Student: A phenylalanine sits on a helix at this site, with a leucine one turn away. The target is a MalT-like TPR region domain-containing protein from Candidatus Giovannonibacteria, and the binder is a nanobody.

Target: MCSGELLIHMRIRYAEGNYAEAYSAANLVIIRGNITSYGNALALAYKAEAYLALNLNESLWLFIFKWYEQAFQFAQLTIGPECRIRVLRSHARSLIKMRRPGALAAMREADKLVRENNLNELEYWF

Starting nanobody: QVQLVESGGGLVQAGDSLRLSCAASGRDFRLIDAGWFRQAPGKERERVASINWGGGSTDYADSVKGRFTISRDNAKRTLYLQMNTLKPEDTAVYYCAAIINDGRLYWGQGTQVTVSS

The predicted pose of the binder on its target:
């Protein structure tokens, strides 16, 4: 399965609630490489959200913070604001689930980018 | 191991131009996406420009649109930033960043650009 097909598979498994399969697919995207900055950023965001949905161990949530840091770095190499918007929205959802501050600020930043770039129809979910 | 090295920085006067280069070295790699970033004293690092896989799409920070041009030469594994009509506000350390086919993000060491009035 090529990296583009694997990204689609990852998104479908997440939408179905198959978080273990979504997490595994996200890891394969990241490990295989040879994918755009956009693809890497999305895979990291899906990995984080899938990991949280599995709700295994709060002491391991430090990895989620690192994955979003990396996702933002990749998002900054993308063309246009769409990837940054999607990573910010994902980050906000994860902060809410982790009961951590910053979700409102991340949502406000994403909404600002949407307004400034006339992306009001951008799908809120991945 | 892949290494990114910036060059072309220096001291110039407002209104001048500079061209920055970022040479990528190493074995058996291909550049995917790349960009230029800058960090002024006391500020966070900010994106200046980015360029995609094939070089057909670029994006710029609002503060540099129309003045700066990002380009790449894939055969030479080199990324460029042409900076025209420089302003004192452009004073910063400029970094290149790139993703290669191993999926990892690489950063250069930075080159200083100083624009005096």
């Amino acid at each position: 399965m090529c990296s583009g097909e694997l990204l689609i598979h990852m998104r479908i498994r997440y939408a179905e609630g198959n978080y273990a399969e979504a997490y595994s697919a996200a890891n394969l995207v990241i490990i295989r490489g040879n994918i755009t900055s956009y693809g890497n950023a999305l895979a990291l965001a899906y990995k984080a959200e899938a990991y949280l949905a599995l709700n295994l161990n709060e002491s391991l949530w430090l990895f989620i913070f690192k994955w979003y840091e990396q996702a933002f770095q990749f998002a900054q190499l993308t063309i246009g604001p769409e990837c940054r918007i999607r990573v910010l929205r994902s980050h906000a959802r994860s902060l809410i689930k982790m009961r951590r501050p910053g979700a409102l600020a991340a949502m406000r930043e994403a909404d600002k980018l949407v307004r400034e770039n006339n992306l009001n129809e951008l799908e809120y979910w991945f | 191991q892949v290494q990114l090295v910036e060059s072309g920085g220096g001291l110039v006067q407002a209104g001048d131009s500079l061209r920055l280069s970022c040479a990528a070295s190493g074995r058996d790699f291909r550049l995917i996406d790349a960009g230029w970033f800058r960090q002024a004293p006391g500020k966070e690092r900010e994106r200046v420009a980015s360029i995609n896989w094939g070089g057909g799409s670029t994006d710029y920070a609002d503060s540099v649109k129309g003045r700066f041009t990002i380009s790449r030469d894939n055969a030479k594994r080199t990324l460029y930033l042409q900076m025209n009509t420089l302003k004192p506000e452009d004073t910063a350390v400029y970094y290149c960043a790139a993703i290669i086919n191993d999926g990892r993000l690489y950063w250069g060491q930075g080159t200083q650009v100083t624009v005096s009035s």

How do they meet?

Tutor: All structures and binding outcomes here are computed, not measured. Numbering is sequential along each chain, with no antibody scheme. Your pair is target F74 and L77, covered by the binder's CDR3 loop, with framework F37 also against L77. CDR1 meets target N34 and S37, while CDR2 lies along target L77 to G80. Each mutant is built on the best design so far, the parent.

Student: Would I51→V strengthen the binder's grip?

Tutor: No, the predicted grip weakens. In CDR2, I51 only grazes target I79, yet valine leaves no reliable pose. That faint contact doesn't explain the loss; perhaps isoleucine supports the loop from within.

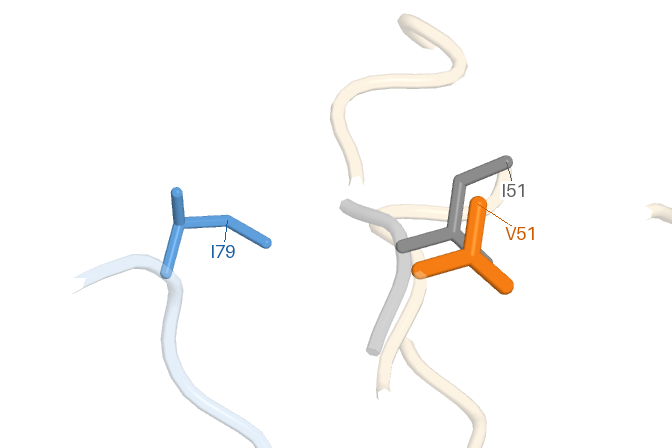
I51→V beside target I79, with the old side chain gray, the new one orange and the target blue. The close-ups each come from a single predicted structure, whose polar contacts are dashed; the description keeps to bonds found in a majority of the models.

Student: How does D59→S look for binding?

Tutor: Very poor; predicted binding deteriorates sharply. D59 in CDR2 rests against target I79 and hydrogen-bonds to the backbone of target G80. Serine, shorter and uncharged, may not reach that backbone, and the binder's placement becomes uncertain.

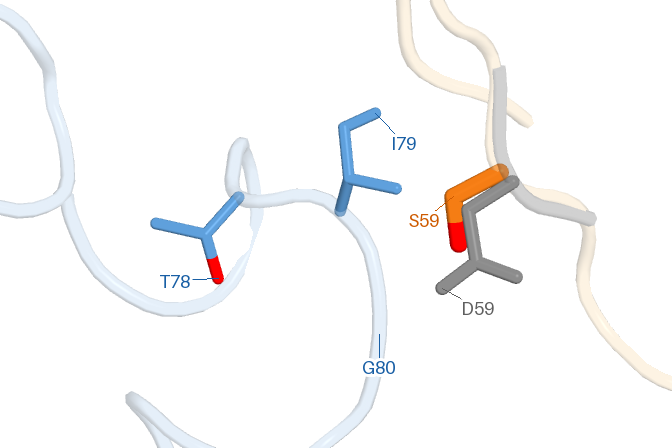
D59→S laid onto the parent's pose, with target T78, I79 and G80.

Student: How would you describe the impact of S57→P?

Tutor: Negative, the prediction says. S57 in CDR2 lies against target I79, and the mutant has no dependable pose. Proline restricts the backbone and removes its amide hydrogen, which may distort the loop.

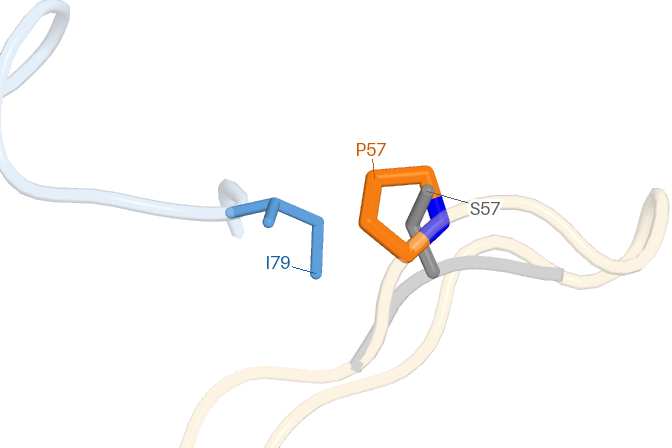
S57→P laid onto the parent's pose, with target I79.

Student: Sort D59→T into a bin: stronger binder, weaker binder, or no change.

Tutor: A much weaker binder is predicted, with no trustworthy pose. Threonine offers a methyl group for packing, but probably cannot replace the carboxylate's hydrogen bond to target G80.

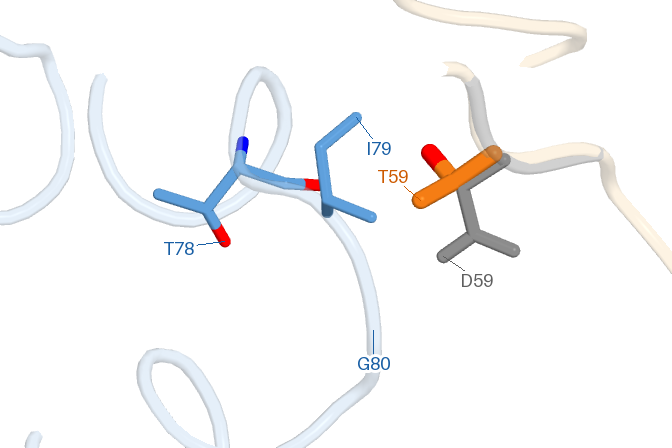
D59→T laid onto the parent's pose, with target T78, I79 and G80.

Student: Would D33→E compromise the binder's hold?

Tutor: Yes, the modelled hold suffers. D33 in CDR1 sits against target S37, hydrogen-bonding to its side chain and backbone. Glutamate keeps the charge, yet no convincing pose emerges, suggesting that its extra carbon overshoots a close fit.

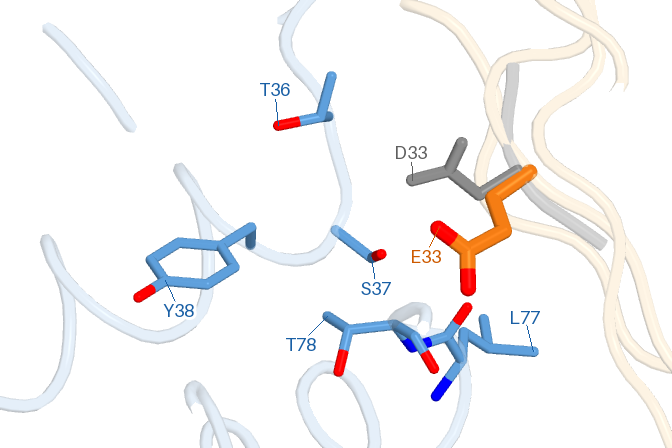
D33→E laid onto the parent's pose, with target T36, S37, Y38, L77 and T78.

Student: Would R30→L strengthen the grip?

Tutor: No, it is expected to weaken it. R30 in CDR1 hydrogen-bonds to target N34, which leucine's side chain cannot do. That is a plausible cause, though the mutant's pose is too uncertain to read.

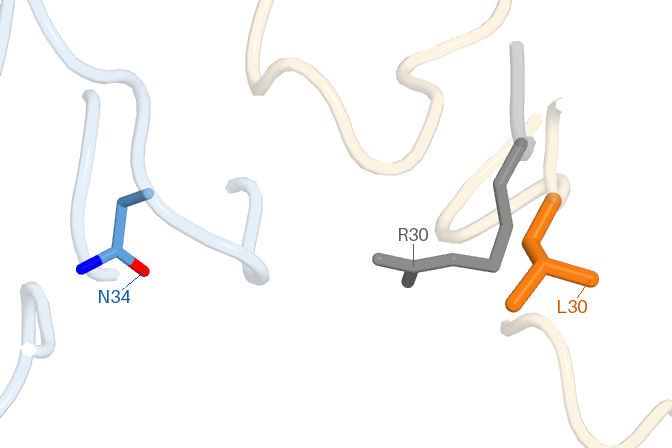
R30→L beside target N34.

Student: How does S50→V look?

Tutor: Promising: predicted binding improves. S50 in CDR2 touches target L77 and hydrogen-bonds to the backbone of target T78. Valine gives up that bond but contacts both L77 and I79, so nonpolar packing seems worth more here. Binder N101 also gains contact with target N34, and binder L105 with L77. This mutant becomes the parent.

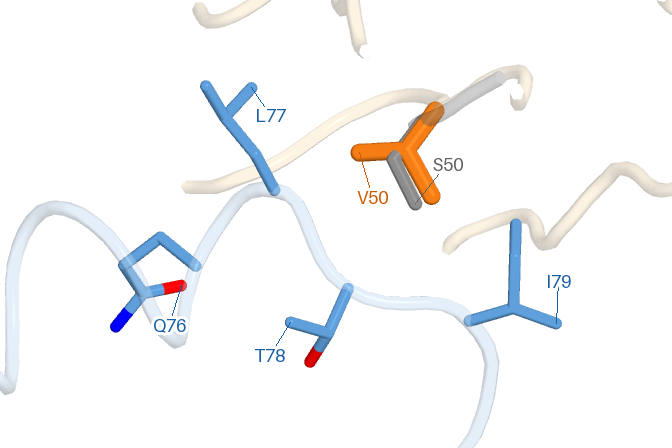
S50→V with target Q76, L77, T78 and I79.

Student: What is the impact of G103→S?

Tutor: Positive, by the prediction, and it carries forward. G103 in CDR3 skims target G33, N34, N40 and F74; serine also brushes target I30 and I35. Such light contacts don't settle the cause, though replacing flexible glycine may steady the loop.

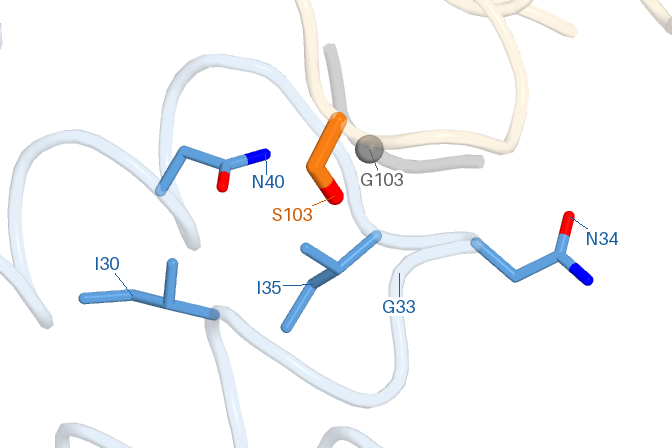
G103→S with target I30, G33, N34, I35 and N40.

Student: Which bin takes L105→F: stronger, weaker or unchanged?

Tutor: Stronger, as modelled, so it joins the parent. At this CDR3 position, both side chains lie against target Q73, F74 and L77. The larger aromatic ring probably covers that mostly nonpolar helix face better. Binder I99 also picks up target T36.

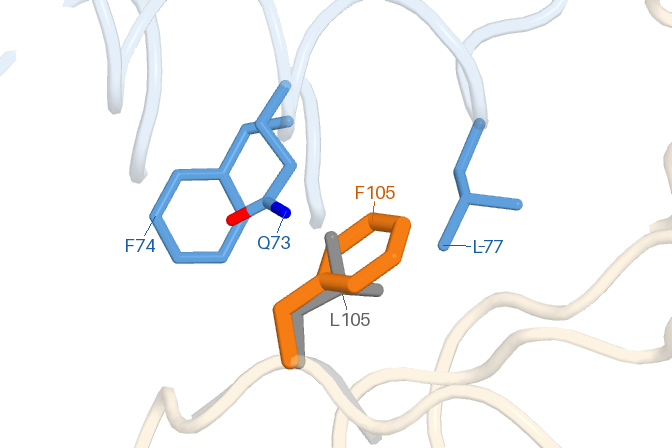
L105→F with target Q73, F74 and L77.

Student: Would S103→N compromise the hold?

Tutor: Yes, the computed hold loosens. In the current parent, S103 hydrogen-bonds to target N40. Asparagine keeps that bond, adds one to the backbone of target I30 and presses on target G33. Meanwhile binder I99 trades target T36 for L77. The larger residue may shift CDR3 at a cost the added contacts don't repay. Serine stays.

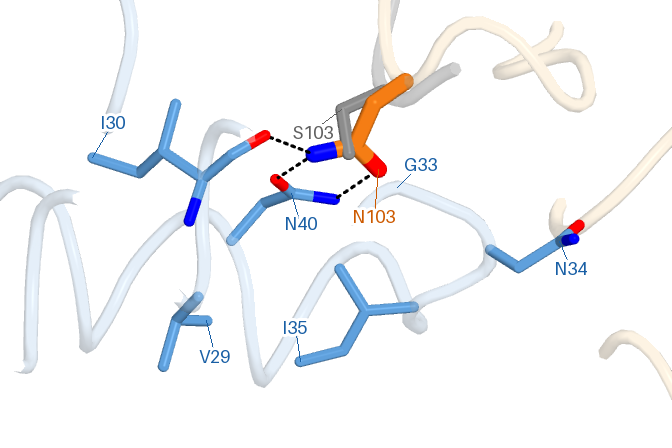
S103→N with target V29, I30, G33, N34, I35 and N40.

Student: Would S57→A tighten the grip?

Tutor: No, predicted binding stays roughly where it is. Alanine rests on target I79 as serine does, so the hydroxyl seems dispensable, and proline's trouble more likely comes from its ring. The parent keeps S57.

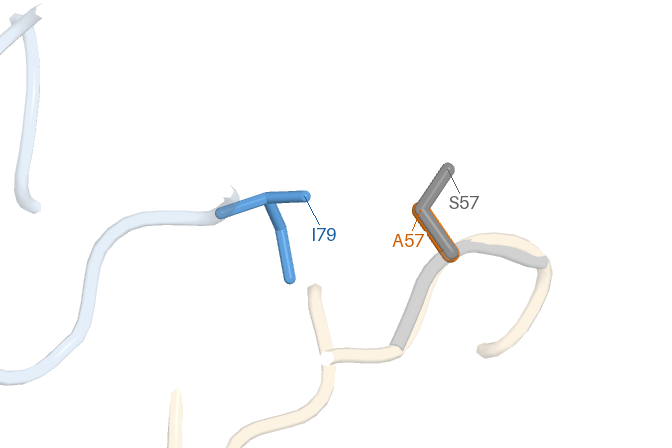
S57→A beside target I79.

Student: How does I99→S look?

Tutor: Promising, with better modelled binding. I99 in CDR3 lies against target T36, S37 and F74. Serine loses T36, keeps F74 and hydrogen-bonds to S37, whose hydroxyl may prefer a polar partner. Binder W53 also settles against target N34, and binder S103 against target I30, perhaps because the smaller residue allows closer seating. The edit is kept.

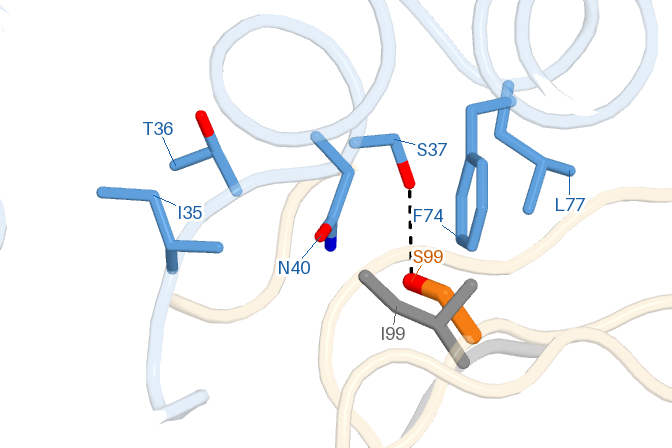
I99→S with target I35, T36, S37, N40, F74 and L77.

Student: How would you describe the impact of D59→L?

Tutor: Negative, in the prediction, so aspartate stays. Leucine loses the bond to target G80 and only grazes target T78 and I79, while binder W53 leaves target N34. Leucine roughly shares aspartate's shape, which again points to the carboxylate as what matters.

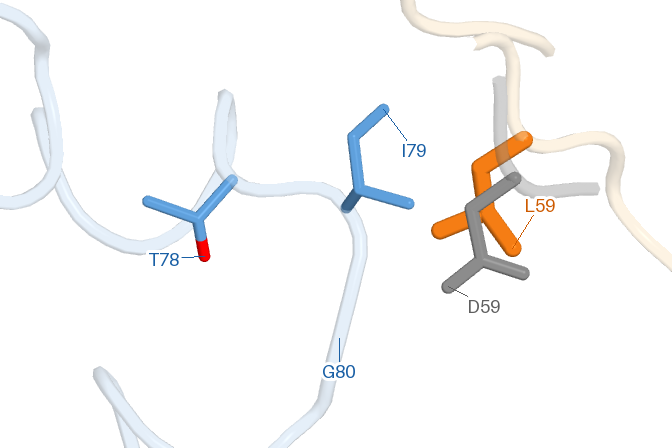
D59→L with target T78, I79 and G80.

Student: Where does D102→I belong: stronger, weaker or no change?

Tutor: No appreciable change is predicted. D102 in CDR3 scarcely reaches target I30, and isoleucine makes no consistent contact, so the position seems peripheral. The parent stands.

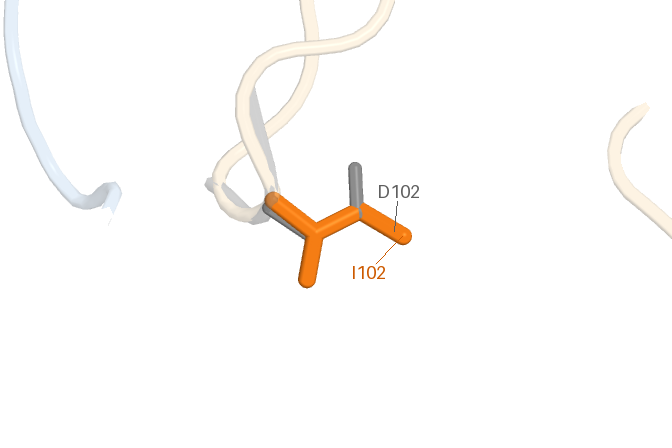
D102→I, with no target residue close enough to draw.

Student: Would I32→R compromise the hold?

Tutor: Yes, a weaker hold is expected. I32 in CDR1 lightly touches target I35 and T36. Arginine lies against target N34 and hydrogen-bonds to it, but binder R30 loses its bond to N34, and binder W53 and N101 lose their packing there. The newcomer appears to displace better partners. Binder R47 also comes near the like-charged target R84. The edit is dropped.

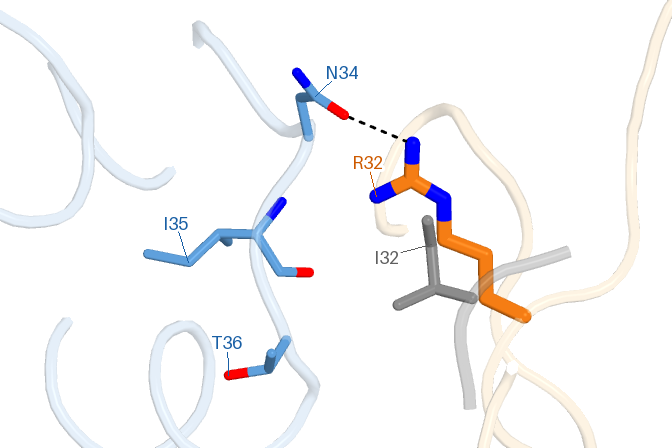
I32→R with target N34, I35 and T36.

Student: Which design comes out best overall?

Tutor: The one combining S50→V, G103→S, L105→F and I99→S. It is predicted to bind far better than the start, with a confidently modelled interface.

Final nanobody: QVQLVESGGGLVQAGDSLRLSCAASGRDFRLIDAGWFRQAPGKERERVAVINWGGGSTDYADSVKGRFTISRDNAKRTLYLQMNTLKPEDTAVYYCAASINDSRFYWGQGTQVTVSS

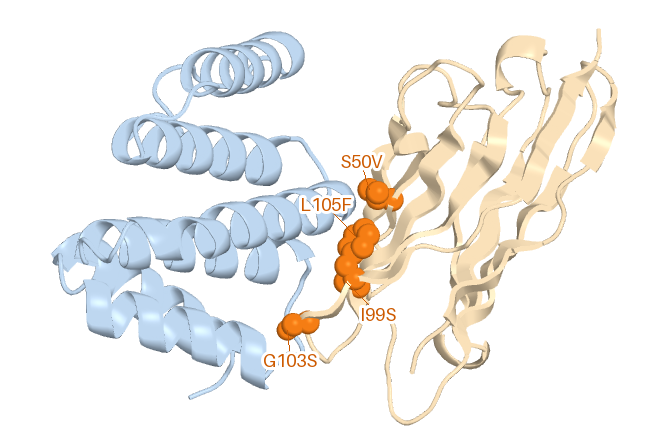
The final complex, with the target pale blue, the binder pale orange and side chains that differ from the start as orange spheres.

Student: What does this target want from a binder?

Tutor: The predictions favor nonpolar cover around target F74 and L77, supplied by binder F105, V50 and F37. Nearby, they favor small polar side chains in CDR3: S99 bonding to target S37, and S103 to target N40 and the I30 backbone. They also favor keeping the binder's aspartates, D33 for target S37 and D59 for the target's G80 backbone, and leaving target N34 to binder R30, W53 and N101.

Binder position 57 tolerates alanine, and 102 isoleucine. The predictions discourage proline at 57, trimming I51 to valine, lengthening the side chains at 33 or 103, and crowding target N34. An added hydrogen bond seems to help only when it suits the contacts around it.